Side-chain changes in a minibinder against a Rhodocyclales protein

A glutamate sits among leucine, arginine and phenylalanine side chains on one helix of the target, a carboxypeptidase regulatory-like domain-containing protein from Rhodocyclales. An 80-residue minibinder is modelled against this helix and a second, largely hydrophobic one near the target's N-terminus.

Target sequence: MNARSIVTTLLALAMTFPAPAANAQETALQRGEYEGVPYLSGGVSLEEREQLFFTAADYNLKLLFAEKGGSYLSDTEVVVTARDGRKVLELIAQGPFVLARLPAGDYRVAATNAGKQQVRETRLPAKGQRQTAFYW

Starting binder sequence: MHLSPEDKRRIIDRLVELFERLPGVSYHAEPEAIFFEAPGLVMVIAIQEERGVVVARVRLQDAEGREYAFVYPIPVEEYL

The predicted pose of the binder on its target:
Amino acid sequence: MNARSIVTTLLALAMTFPAPAANAQETALQRGEYEGVPYLSGGVSLEEREQLFFTAADYNLKLLFAEKGGSYLSDTEVVVTARDGRKVLELIAQGPFVLARLPAGDYRVAATNAGKQQVRETRLPAKGQRQTAFYW
Amino acid sequence: MHLSPEDKRRIIDRLVELFERLPGVSYHAEPEAIFFEAPGLVMVIAIQEERGVVVARVRLQDAEGREYAFVYPIPVEEYL
Repeated sequence: MNARSIVTTLLALAMTFPAPAANAQETALQRGEYEGVPYLSGGVSLEEREQLFFTAADYNLKLLFAEKGGSYLSDTEVVVTARDGRKVLELIAQGPFVLARLPAGDYRVAATNAGKQQVRETRLPAKGQRQTAFYW
Repeated sequence: MHLSPEDKRRIIDRLVELFERLPGVSYHAEPEAIFFEAPGLVMVIAIQEERGVVVARVRLQDAEGREYAFVYPIPVEEYL
């Protein structure tokens, strides 16, 4: 059985199984709100990354923090500012991912890990999601 | 059988080769899992061991938000 057959079989089986036999395991994501801006932080475990992945559509900003070699990072200081300089989000990320729901517009994302800061500018849509990755 | 992180990565790499050929879909691969998104389907495939058998643990969500989960044995001899 090759990889293509596995994918085809998995999709076919998913269509035949009754929904939903699995216990959805709740993981302890950091959930918060910064001055009216809802956010999630986490993703240290696969279960947390799965939960973030299945929830992602509700958030228009997704941030990833990793080493240049690809290992995920935590304890990244995140500050997001609007074009007018107002701080709209600030947190210490509790894993490699941050999700946030911000008004559509232009933002500057400053991420600091181990004392090294990187800054990216991003435009967030009213619908959909913008992903921005930081590597150290 | 004990599945090393490198063995799990080989399996994921083989799945990535298949997904790379699918138009209109996006994916993100990790050493032990692949996260797949297509119109009307969000899916995660994780490579794990259960009672000595290597399995693909599949979790997916359809367009209505209904979640499905199942486990599919992997014939590791064909991948390793």

All structures and mutation effects here come from computer prediction, not from measurement. Each round mutates the running best, initially the starting binder.

What does A46V do on the binder's third strand? It scores level with the running best and is not kept. Alanine only grazes target L46 and E50, while valine rests against L46. The site seems to accept the extra hydrophobic bulk without rewarding it.

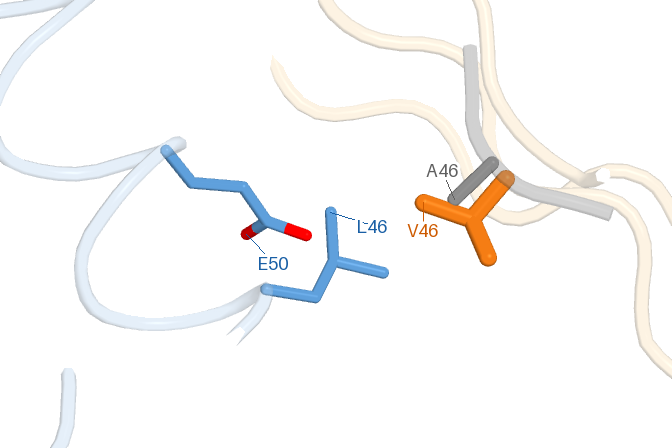
Binder mutation A46V is shown with the old side chain in gray, the new one in orange, and target L46 and E50 in blue. The close-ups each come from a single predicted structure, whose polar contacts are dashed; the discussion ignores those that don't recur across predictions.

How does R59F/E78S fare? It is predicted to diminish binding and is dropped. Binder R59, on strand 4, forms a salt bridge with target E50 and leans on F54, while loop residue E78 hydrogen bonds to the backbone of target M1. The variant cannot be placed reliably. Phenylalanine cannot form the salt bridge, a plausible cost, but either mutation could be responsible.

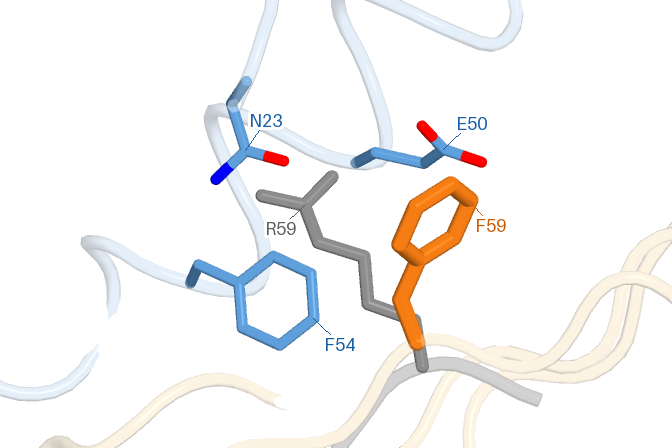
Binder mutation R59F appears with target N23, E50 and F54.

What follows from F35W/V58F? The pair scores below the running best. On strand 2, binder F35 nestles among target L46, R49, E50 and F53, and on strand 4, V58 meets target L10. Both replacements are bulkier and might crowd these surfaces, though there is no dependable model of the new complex.

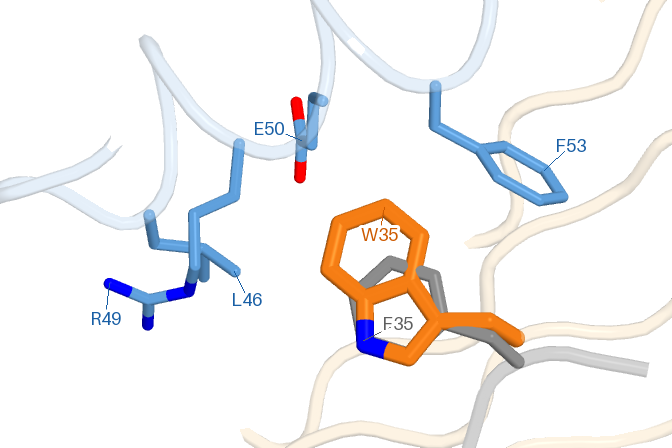
Binder mutation F35W appears with target L46, R49, E50 and F53.

Where does E30T/Y79L rank? It falls below the running best. Binder E30, on strand 1, makes a salt bridge with target R49 and a hydrogen bond to target Y72. The binder's loop residue Y79 hydrogen bonds to the backbone of target A3 and touches I6. The new arrangement is uncertain, but threonine lacks the charge and leucine the hydroxyl, so both sites may lose polar interactions.

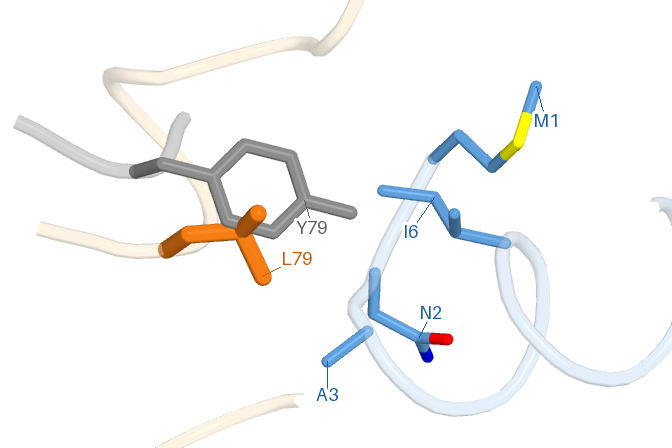
Binder mutation Y79L is drawn with target M1, N2, A3 and I6.

What happens when the binder takes A33L/Y72F? Predicted binding diminishes, and the starting design stays in place. Binder A33, on strand 2, touches target L46, and binder Y72, on strand 5, lies against target M1, T9, L10 and L13. With no trustworthy placement for the variant, added bulk at one site cannot be separated from a missing hydroxyl at the other.

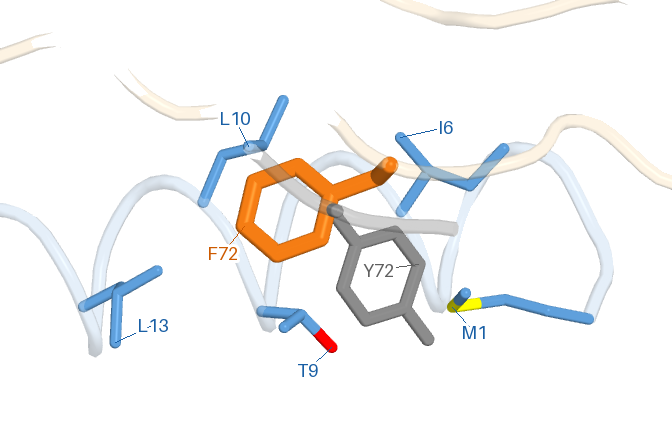
Binder mutation Y72F is drawn with target M1, I6, T9, L10 and L13.

How does R59E/Y68R compare? It scores about the same and is not carried forward. The binder, however, sits differently on the target. Its E59 has no stable partner, whereas R59 pairs with target E50. On strand 5, Y68 touches target A19, but R68 lies along target F53 and F54 and hydrogen bonds to the F54 backbone. These contacts may offset the lost salt bridge.

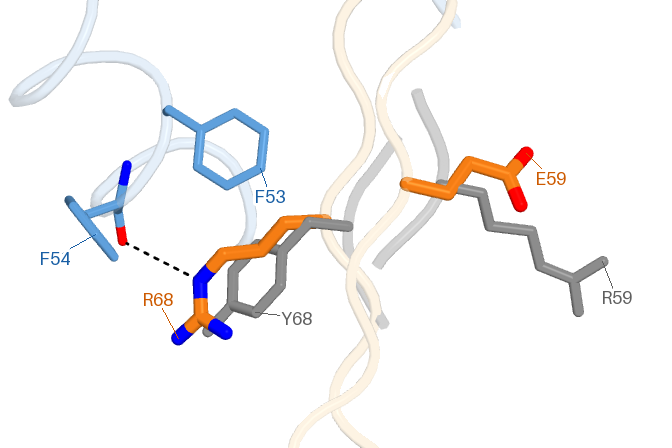
Binder mutations R59E/Y68R appear with target F53 and F54, with the old binder superimposed on the new pose.

What is the effect of L18E in the binder's first helix? It is predicted to boost binding and becomes the running best. Leucine touches target R4 and V7. Glutamate still touches V7 and adds hydrogen bonds to target S5 and the backbone of I6 and V7. A helix's first turn exposes backbone NH groups, so a carboxylate capping it probably explains the gain. Elsewhere, binder L15 meets target I6 and binder R21 is no longer near the like-charged target R4, though binder E78 loses its hydrogen bond to M1.

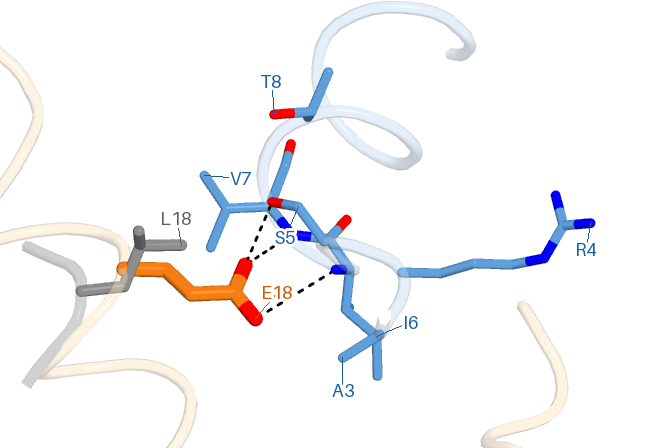
Binder mutation L18E is shown with target A3, R4, S5, I6, V7 and T8.

With E18 in place, what does F35V/I74M do? It scores far below the running best. Binder F35 spans target L46, R49, E50 and F53, and loop residue I74 rests on target I6. Valine may be too small to replace the ring, but the variant has no reliable binding geometry, and the methionine could also contribute.

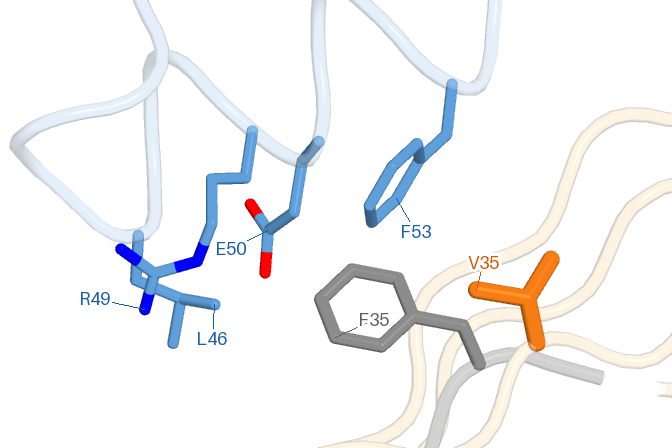
Binder mutation F35V is shown with target L46, R49, E50 and F53.

How does the binder respond to F36Y/L60A? The variant scores above the running best, and both mutations are kept. On strand 2, F36 only brushes target L11 and F53, whereas Y36 settles against L11. On strand 4, L60 presses on target A14, which A60 hardly reaches. Binder F70 also gains contact with target L10, and binder P75 with I6. A smaller side chain may let the hydrophobic helix seat more closely, although neither mutation is tested alone.

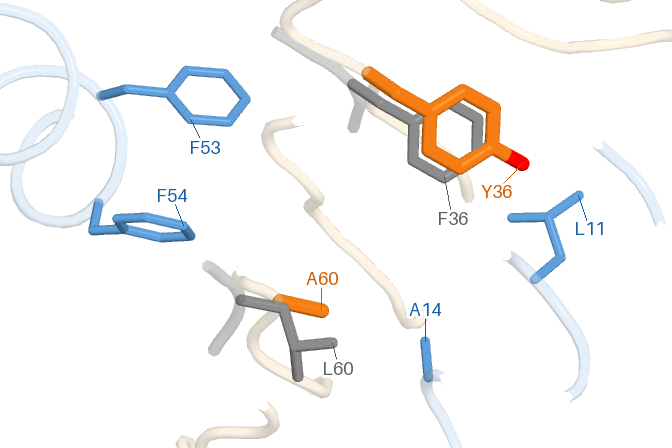
Binder mutations F36Y/L60A appear with target L11, A14, F53 and F54.

What comes of A60I/A69L? It is predicted to diminish binding sharply and is discarded. I60 makes fuller contact with target A14 than alanine does. On strand 5, however, A69 shares a backbone hydrogen bond with target F17 and touches A19, and L69 holds neither. Binder E18 also loses its bond to the target I6 backbone, while binder M43 and F70 lose target L11 and L10, respectively. The combined bulk may push this whole stretch of the target out of position.

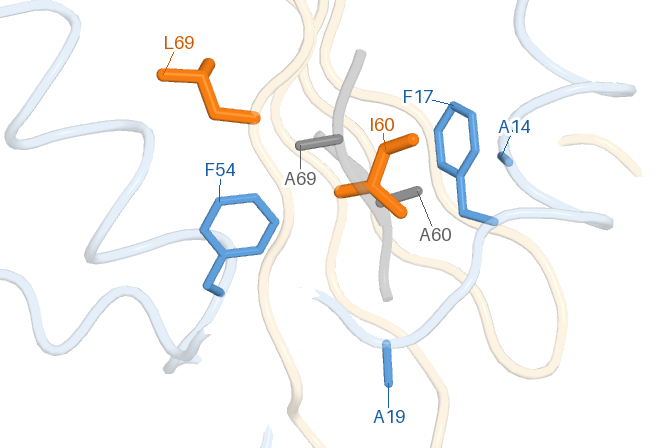
Binder mutations A60I/A69L appear with target A14, F17, A19 and F54.

Where does E30Y/A56G land? It scores far below the running best. Tyrosine cannot reproduce the salt bridge from binder E30 to target R49. Binder A56 only skims target L10, but glycine could loosen strand 4, where it sits. Both explanations are tentative because the complex is not modelled with confidence.

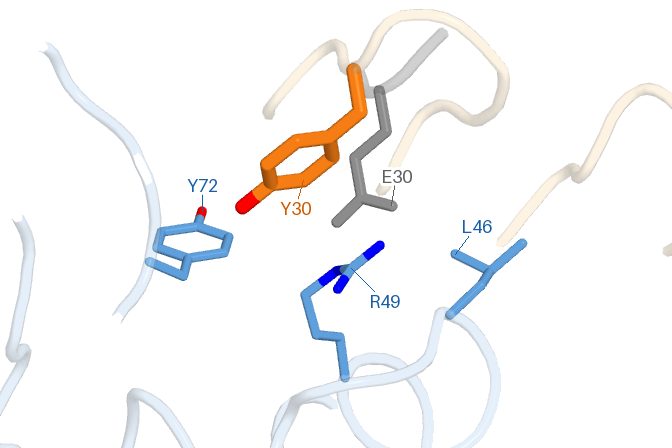
Binder mutation E30Y is drawn with the target's L46, R49 and Y72.

What does E18I/E30T do to predicted binding? It diminishes it greatly, so both glutamates stay. Isoleucine cannot make the side-chain hydrogen bonds from binder E18 to the backbone of target I6 and V7, and threonine offers target R49 no opposite charge. No convincing arrangement emerges, perhaps because polar anchors on both target helices go at once.

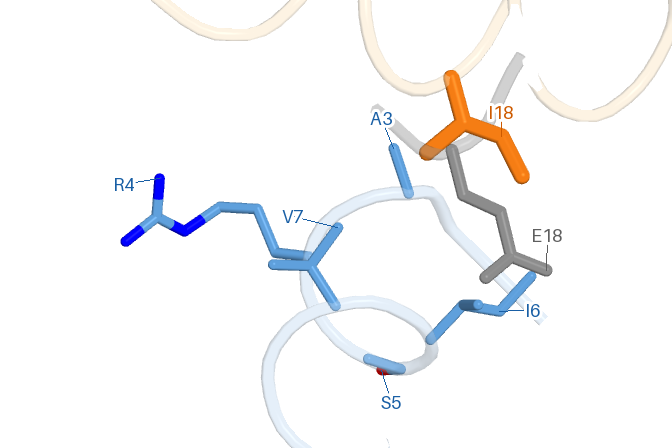
Binder mutation E18I is drawn with target A3, R4, S5, I6 and V7.

How does E18L/Y68S measure up? It scores below the running best. Binder L18 touches target V7 but cannot cap the helix, and binder L15 and P75 lose target I6. Binder Y68 by now covers target A14, M15, F17 and P18, whereas serine touches F17 and hydrogen bonds to the A14 backbone. Binder A60 also gains contact with A14. Undoing L18E probably accounts for some of the decline, leaving the serine's share unclear.

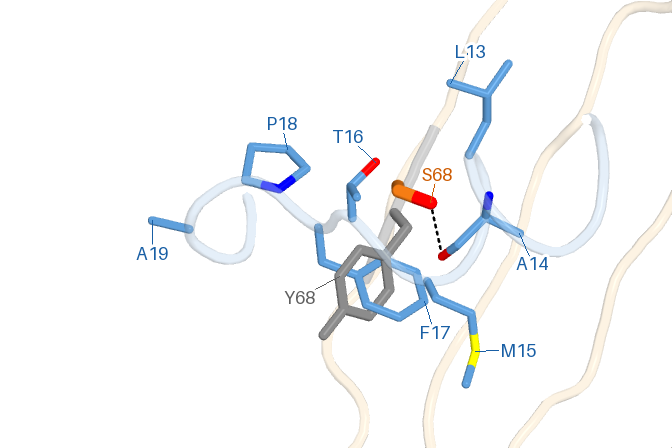
Binder mutation Y68S is shown with target residues L13 through A19.

What results from R59I/Y72N in the binder? Predicted binding is much diminished, and the pair is set aside. I59 keeps the contact with target F54 but forfeits the salt bridge to E50. Binder N72 still meets target L10 and L13, yet lacks tyrosine's reach to I6 and T9. A new contact between binder A56 and target L10 apparently cannot make up for these losses.

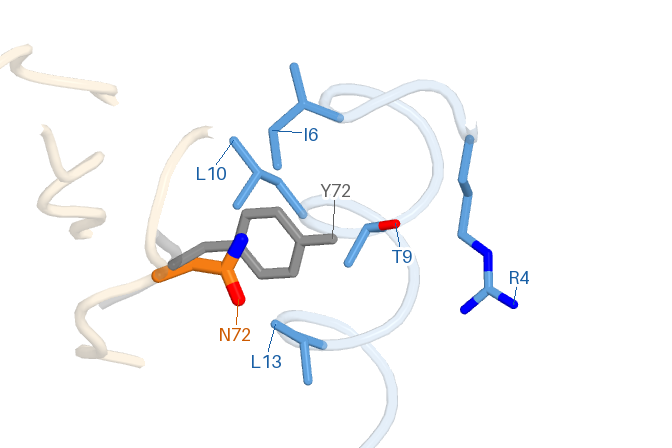
Binder mutation Y72N is shown with target R4, I6, T9, L10 and L13.

How does F35Y/A56G perform? It scores far below the running best. Tyrosine adds a hydroxyl that may fit poorly where binder F35 meets target L46, R49, E50 and F53, and glycine removes a methyl group near target L10. The variant's placement is unresolved, and because A56G also appears in another steep decline, the hydroxyl cannot be singled out.

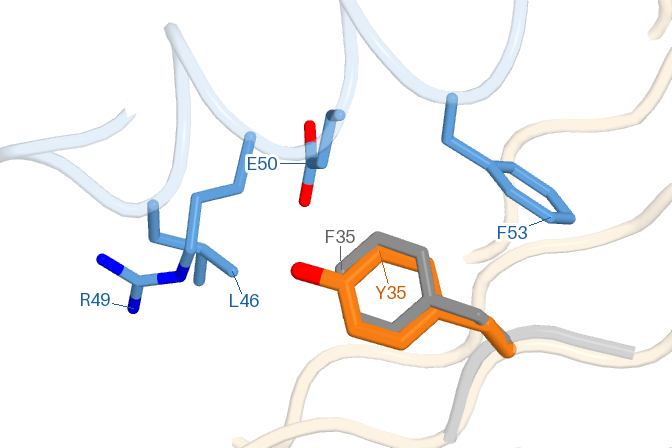
Binder mutation F35Y appears with target L46, R49, E50 and F53.

What does V42L/E78T bring? It is predicted to boost binding strongly and becomes the running best. On strand 3, valine and leucine both lie against target F53 and F54. Binder E78 by now only grazes target M1 and N2, and T78 has no lasting contact. The longer leucine may cover the aromatic rings better, but the contacts do not explain the size of the gain or show which mutation supplies it.

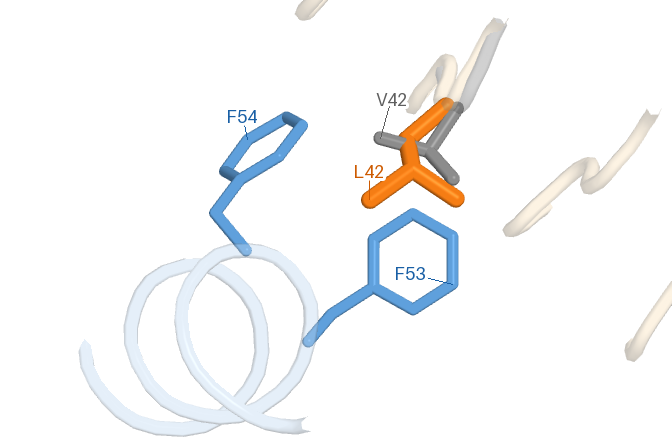
Binder mutation V42L appears with target F53 and F54.

The best design overall carries L18E/F36Y/V42L/L60A/E78T. It scores far above the start, and its interface is predicted with confidence.

Final binder sequence: MHLSPEDKRRIIDRLVEEFERLPGVSYHAEPEAIFYEAPGLLMVIAIQEERGVVVARVRAQDAEGREYAFVYPIPVETYL

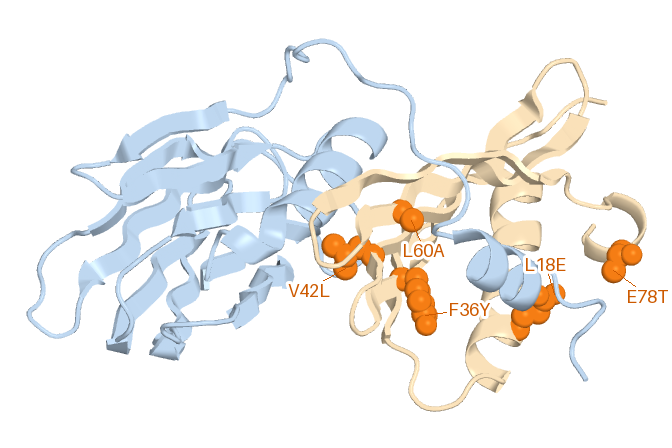
The whole final complex shows the target in pale blue and the binder in pale orange, with side chains that differ from the start as orange spheres.

Along the target's N-terminal helix, the predictions favor a polar cap followed by hydrophobic cover. Glutamate at binder position 18 supplies the cap and is the only gain traced to a single mutation. Binder aromatics Y36, F70 and Y72 cover the helix from target I6 to A14. Alanines at binder positions 60 and 69 appear to leave room for the helix and for backbone pairing with target F17.

On the other helix, the predictions favor complementary charges around a hydrophobic center: binder E30 opposite target R49, binder R57 and R59 opposite E50, binder F35 between L46 and F53, and binder L42 and V44 against F53 and F54. They disfavor removing the acids at binder positions 18 and 30, replacing F35, making position 59 hydrophobic, enlarging 60 and 69 together, shrinking binder Y72, or putting glycine at 56. Most of these cautions rest on paired mutations, so they apply most firmly to the combinations tried.